# Reshaping a nanobody against a Streptomyces VOC family protein

The starting design is a 124-residue nanobody that sits on its target, a VOC family virulence protein from Streptomyces, mainly through its CDR2 and CDR3 loops. All structures and outcomes here are computed, and none is measured.

Target: MRVIAFDRLVLHVADIERSLAFYTGPLGLEPVRVEEWRAGKVSFPSVRVSPTTIIDLVEAPDGGAGGSNVDHICLVVEPLDWQQVIDSGIFTVLDGPGERFARRRCTAVR

Starting binder: QVQLQESGGGLVQTGGSLRLSCKASGRISSFSLMAWSRQAPGKQREFVASIRGRTGSTYYSGSVKGRFTVSRDNAKETVYLQMNDLKPEDSAVYYCAARSYSYTGGYYYDTEYWGRGTQVTVSS

Numbering runs sequentially along each chain, without an antibody scheme. The binder's framework Phe47 and CDR2 residues Ser50, Arg52 and Tyr59 gather around a helical stretch of the target, Trp37 to Ala39, while binder Arg54 forms a salt bridge with target Glu59. In CDR3, Arg99 and Tyr101 hydrogen-bond to the backbone of target Gly40, and Tyr103 lies against target Val10, Phe44, Val58 and His72.

Each trial makes swaps in the parent sequence, meaning the best design so far, and is compared with it.

## Trial 1: R52Y, Y59N, G105D

Problem: What happens with tyrosine and asparagine in CDR2 and aspartate in CDR3?

Solution: Computed binding goes down sharply. In the parent sequence, Arg52 rests on target Trp37 and hydrogen-bonds to its backbone, Tyr59 covers target Arg38 and Ala39, and Gly105's backbone bonds to target Asp71. The variant cannot be placed reliably, so its new contacts are unknown.

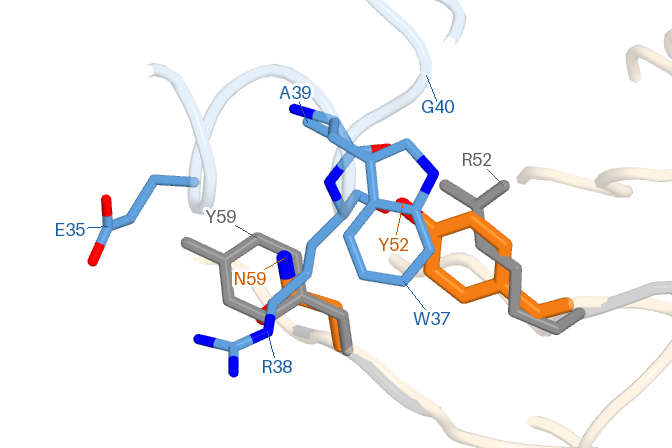
R52Y and Y59N overlaid on the earlier pose, with old side chains gray, new ones orange and target residues, including Trp37, Arg38 and Ala39, blue. Throughout, dashed lines are the polar contacts of just the one model drawn; the discussion ignores those that don't recur across predictions.

## Trial 2: R54G, T104E

Problem: How does the binder respond to glycine in CDR2 and glutamate in CDR3?

Solution: It is predicted to bind worse. Glycine cannot replace Arg54's salt bridge to target Glu59, a plausible cause. Binder Thr104 only grazes target His12 and Asp71, and its replacement finds no lasting partner.

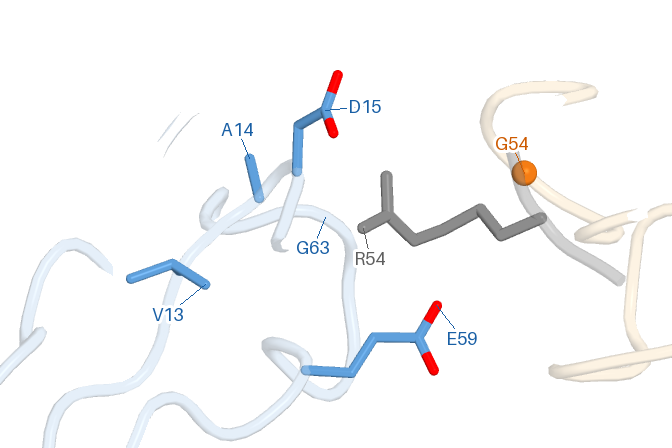
R54G beside target Asp15 and Glu59.

## Trial 3: R52W, G106T

Problem: What do tryptophan in CDR2 and threonine in CDR3 do?

Solution: They are predicted to weaken binding greatly. The swaps replace Arg52, which holds target Trp37, and Gly106, whose backbone bonds to target Arg100. No dependable pose emerges, though both trials at position 52 suggest that an aromatic ring substitutes poorly for arginine's flexible hydrogen-bond donor.

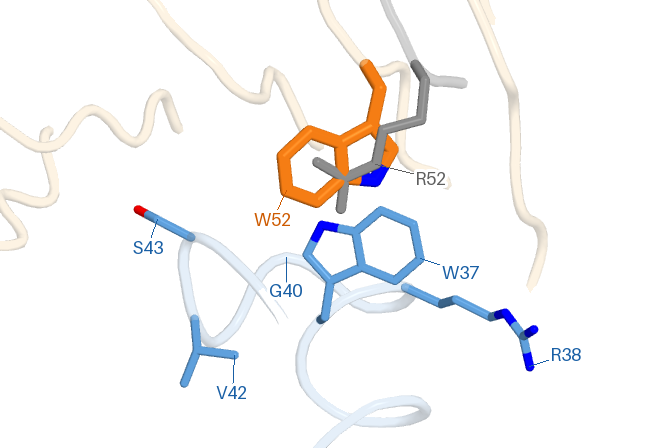
R52W near target Trp37 and Arg38.

## Trial 4: S50Q, R99A, Y103L

Problem: What if one CDR2 side chain grows while two in CDR3 shrink?

Solution: The predicted effect is strongly negative. In the parent sequence, Ser50 and Arg99 bond to the target backbone at Arg38 and Gly40, and Tyr103 covers the patch around target Phe44. With all three changed and the resulting pose uncertain, the blame cannot be divided.

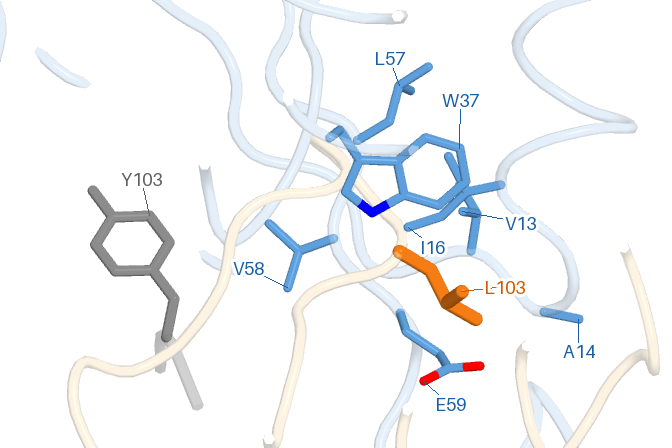
Y103L overlaid on the earlier pose, near target Leu57, Val58 and Glu59.

## Trial 5: Y107R, Y108F

Problem: What follows when neighbouring CDR3 tyrosines become arginine and phenylalanine?

Solution: Predicted binding is essentially unchanged, and the parent sequence stays. Binder position 107 trades packing against target Asp95 for a hydrogen bond to the Leu94 backbone. Binder Phe108 still rests on target Ser43, suggesting that this contact needs no tyrosine hydroxyl.

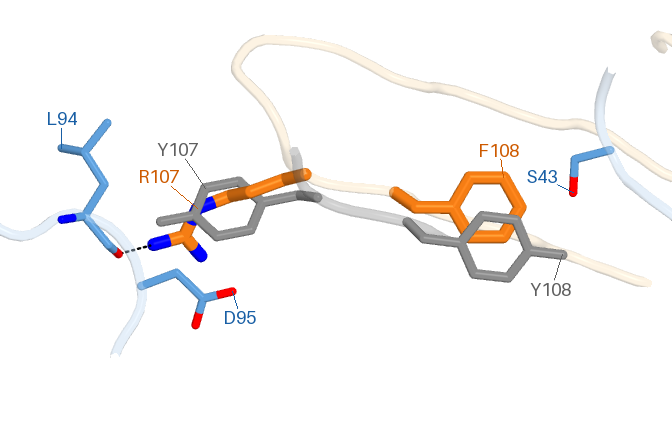
Y107R and Y108F with target Ser43, Leu94 and Asp95.

## Trial 6: L33M, Y108F

Problem: How does the same phenylalanine fare alongside methionine in CDR1?

Solution: Computed binding goes down. Binder Leu33 originally brushes target Arg38, Ala39 and Gly40, and the variant has no trustworthy pose. Since Y108F is tolerated in trial 5, suspicion falls on methionine, although neither swap is tested alone.

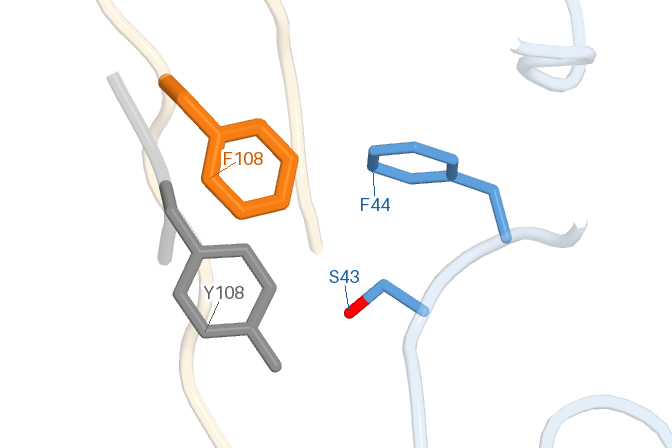
Y108F beside target Ser43 and Phe44.

## Trial 7: S50A, Y108R

Problem: What comes of alanine in CDR2 and arginine in CDR3?

Solution: The variant is predicted to bind far worse. Alanine lacks the hydroxyl with which Ser50 can bond to target Arg38's backbone, and arginine puts a charge where Tyr108 meets target Ser43. The pose is unresolved, but a second large drop involving Ser50 suggests that its small polar side chain matters.

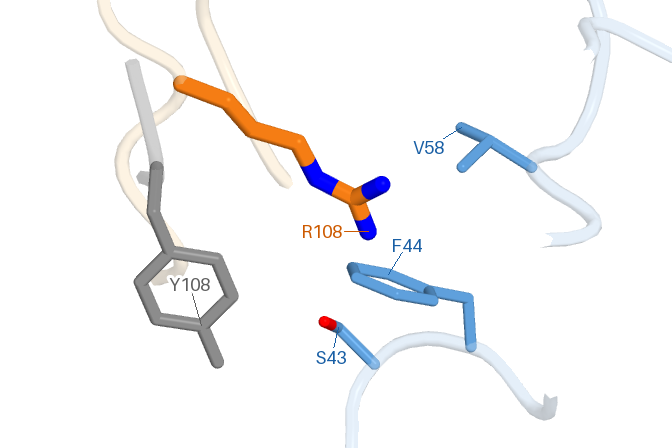
Y108R overlaid on the earlier pose, near target Ser43, Phe44 and Val58.

## Trial 8: Y101R, G106S

Problem: How does CDR3 respond to arginine and serine?

Solution: Computed binding stays about level, so neither swap is kept. Arg101 bonds to the target backbone at Ser43, whereas Tyr101 uses Gly40, and Ser106 loses glycine's bond to target Arg100. The binder shifts, moving Tyr103 to target Glu59 and Pro61, which may compensate.

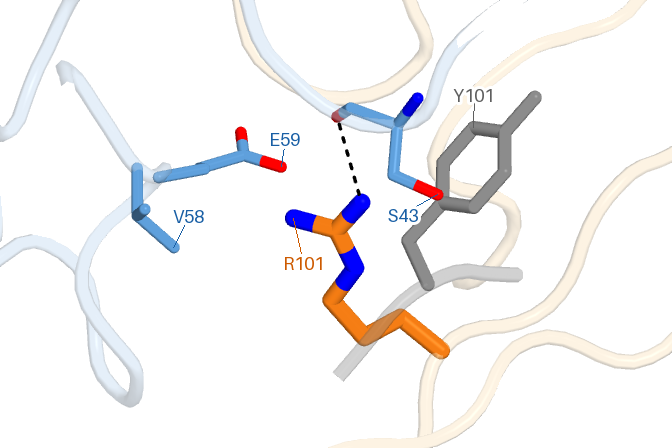
Y101R near target Ser43, Val58 and Glu59, with the old binder overlaid on the new pose.

## Trial 9: R54S, T104I, Y107F

Problem: What if serine enters CDR2 while CDR3 becomes more hydrophobic?

Solution: Predicted binding is reduced. Binder Ser54 hydrogen-bonds to target Glu59 but cannot form a salt bridge. Ile104 has no stable partner, and Phe107 leaves target Asp95 to skim Leu94. As in trial 2, losing arginine may be the cost, though both trials also change Thr104.

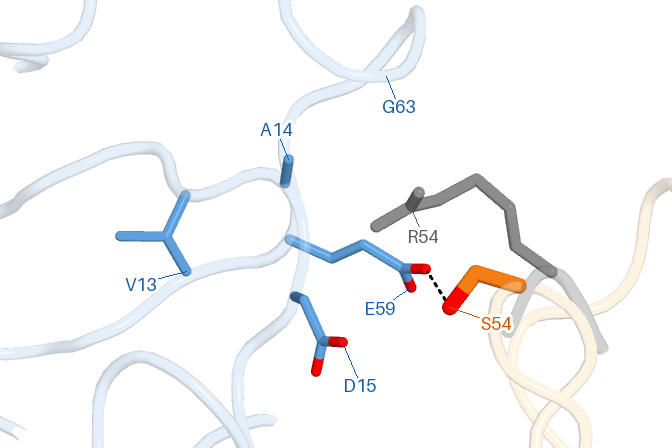
R54S beside target Asp15 and Glu59.

## Trial 10: R99K, D110G

Problem: What do lysine and glycine do at opposite ends of CDR3?

Solution: Computed binding goes up, and both swaps enter the parent sequence. Lys99 preserves the bond to target Gly40's backbone, while position 110 has no steady contact before or after. Binder Leu33 settles against Gly40, but packing on target Asp15 and Val42 loosens. These contacts do not clearly explain the gain.

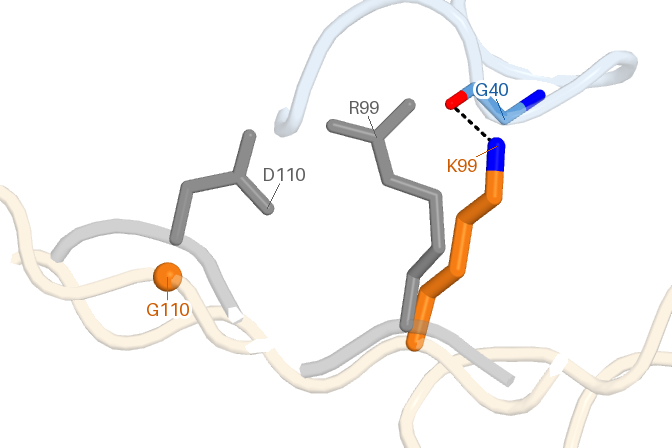
R99K and D110G with target Gly40.

## Trial 11: S30G, Y101G

Problem: What happens when CDR1 and CDR3 each take a glycine?

Solution: The predicted effect is roughly neutral, and the swaps are dropped. Binder position 30 stays unengaged, while Gly101 gives up tyrosine's contacts with target Gly40 and Ser43. A new hydrogen bond from binder Tyr107 to target Arg100 may offset that loss.

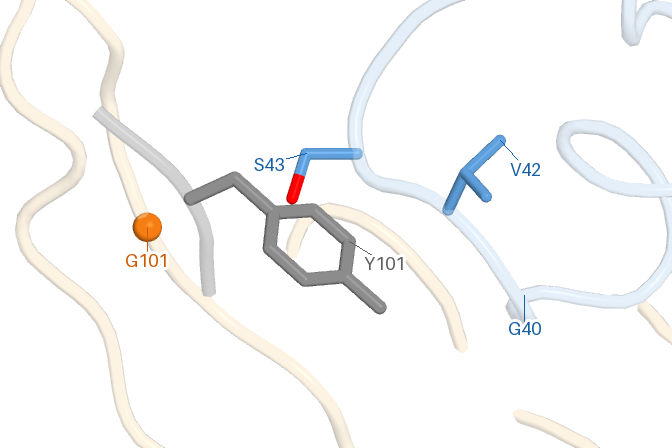
Y101G near target Gly40, Val42 and Ser43.

## Trial 12: T104G, Y108P, T111D

Problem: How does CDR3 fare with glycine, proline and aspartate?

Solution: It leaves predicted binding about the same, so the parent sequence stands. Binder Pro108 only brushes target Lys41 and Ser43, and Gly104 and Asp111 make no lasting contact. In a shifted pose, binder Tyr101 moves to target Glu59 and Gly106's backbone bonds to target Ser43, apparently an even exchange.

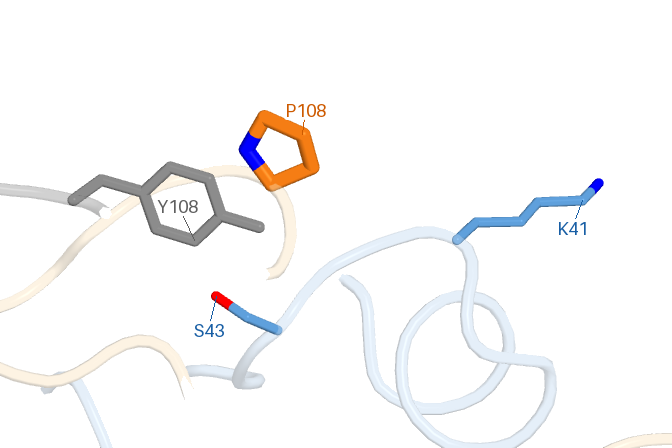
Y108P near target Lys41 and Ser43, with the old binder overlaid on the new pose.

## Trial 13: Y103S, G105K

Problem: What follows from serine and lysine in the middle of CDR3?

Solution: Computed binding holds roughly steady, and neither swap carries forward. Ser103 abandons tyrosine's largely hydrophobic patch, and Lys105 loses the backbone bond to target Asp71. The binder repositions so that Tyr101 covers target Phe44 and Val58, suggesting that one ring can stand in for another.

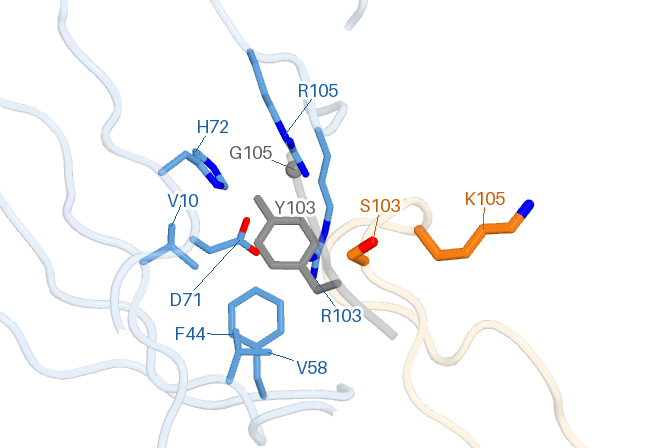
Y103S and G105K with target Val10, Phe44, Val58, Asp71 and His72.

## Trial 14: T55V, Y103T

Problem: What is the effect of valine in CDR2 and threonine in CDR3?

Solution: The variant is predicted to bind about as well and is set aside. Val55 presses more closely on target Asp15, while Thr103 loses tyrosine's packing. The pose moves, and binder Tyr59 reaches target Glu35 as Tyr101 meets target Glu59 and Pro61, perhaps balancing the loss.

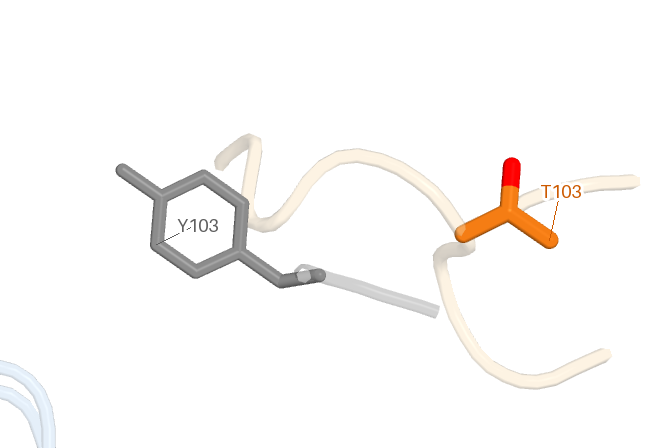
Y103T with the old binder overlaid on the new pose and no target residue near enough to draw.

## Trial 15: S32N, G53I, Y108S

Problem: What happens with one swap in each CDR?

Solution: The combination is predicted to strengthen binding, and all three join the parent sequence. Asn32 hydrogen-bonds to target Glu59, which the shorter serine does not reach. Ser108 replaces tyrosine's packing on target Ser43 with a bond from its own backbone, while Ile53, like glycine, stays unengaged. The new polar contacts may explain the gain, but no swap is isolated.

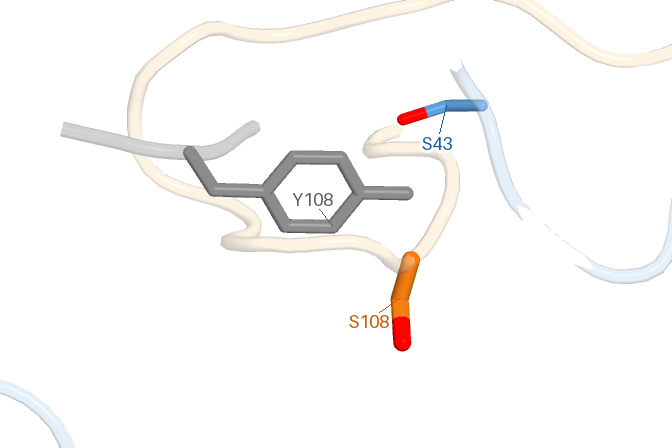
Y108S beside target Ser43, with the old binder overlaid on the new pose.

## Trial 16: R52K, Y107R, Y109K

Problem: What if CDR2 takes a lysine and two CDR3 tyrosines become positively charged?

Solution: The predicted effect is negative. In the current parent sequence, Tyr107 lies against target Arg33, Val42 and Phe44 and bonds through its backbone to Ser43, while Tyr109 covers target Gly40, Val42 and Ser43. Arg107 instead forms a salt bridge with target Asp95, and Lys109 disengages. Lys52 still touches target Trp37 but loses the hydrogen bond. The new charge pair seems insufficient to repay these losses.

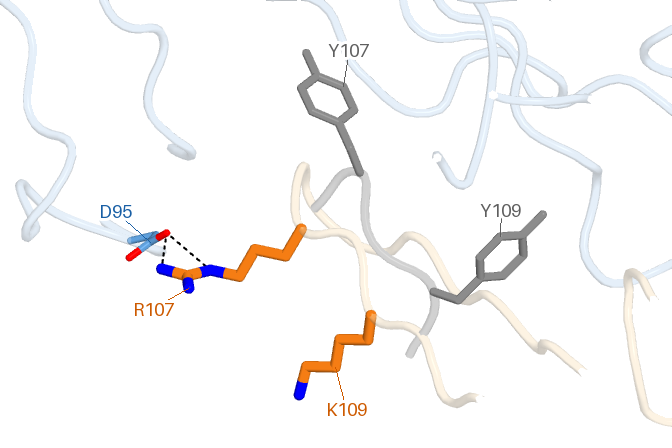
Y107R and Y109K with target Asp95, the old binder overlaid on the new pose.

## Trial 17: S57Y, Y101N

Problem: What comes of adding a tyrosine to CDR2 and replacing one in CDR3?

Solution: Predicted binding is improved, and both swaps are kept. Where Ser57 only grazes target Glu17, Tyr57 lies against Asp15 and Glu17 and hydrogen-bonds to Asp15, plausibly thanks to its longer reach. Asn101 gives up packing on target Phe44 and Val58, but binder Tyr103 and Tyr109 gain bonds to the target backbone at Glu59 and Val42. Either swap could contribute.

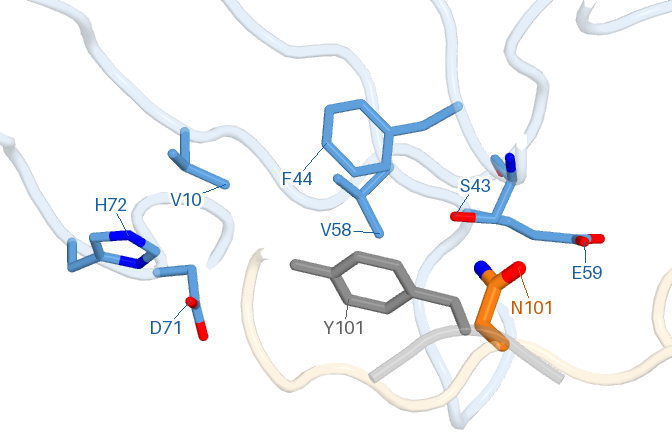
Y101N near target Ser43, Phe44, Val58 and Glu59.

## The final design

The best design comes from trial 17 and carries S32N, G53I, S57Y, R99K, Y101N, Y108S and D110G. It is predicted to bind far better than the start, with a confidently modelled interface.

Final binder: QVQLQESGGGLVQTGGSLRLSCKASGRISSFNLMAWSRQAPGKQREFVASIRIRTGYTYYSGSVKGRFTVSRDNAKETVYLQMNDLKPEDSAVYYCAAKSNSYTGGYSYGTEYWGRGTQVTVSS

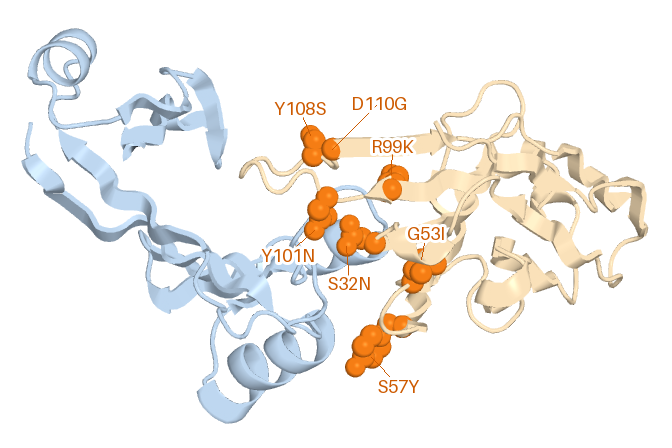
The final complex, with the target pale blue, the binder pale orange and side chains that differ from the start as orange spheres.

## What this target wants

The predictions favor a binder that grips the target backbone from Trp37 to Gly40 with hydrogen-bond donors: a small serine at 50, arginine at 52, and lysine or arginine at 99. Binder Phe47 and Tyr59 add aromatic packing alongside.

Near the target's acidic Asp15, Glu17 and Glu59, they favor polar side chains with reach, namely binder Asn32, Tyr57 and Arg54. That arginine begins paired with target Glu59 and ends bonded to the backbone of Ala60 and Pro61.

In CDR3, the favored arrangement lays Tyr107 and Tyr109 across target Val42 to Phe44, with Tyr103 on target Val58 and Pro61. Binder positions 101 and 103 appear more forgiving, probably because the contacts can rearrange.

The changes to avoid are replacing binder Ser50 or Arg52, shortening Arg54, and exchanging both Tyr107 and Tyr109 for positive charges. Each accompanies weaker predicted binding, though always alongside other swaps, so its individual cost remains an inference.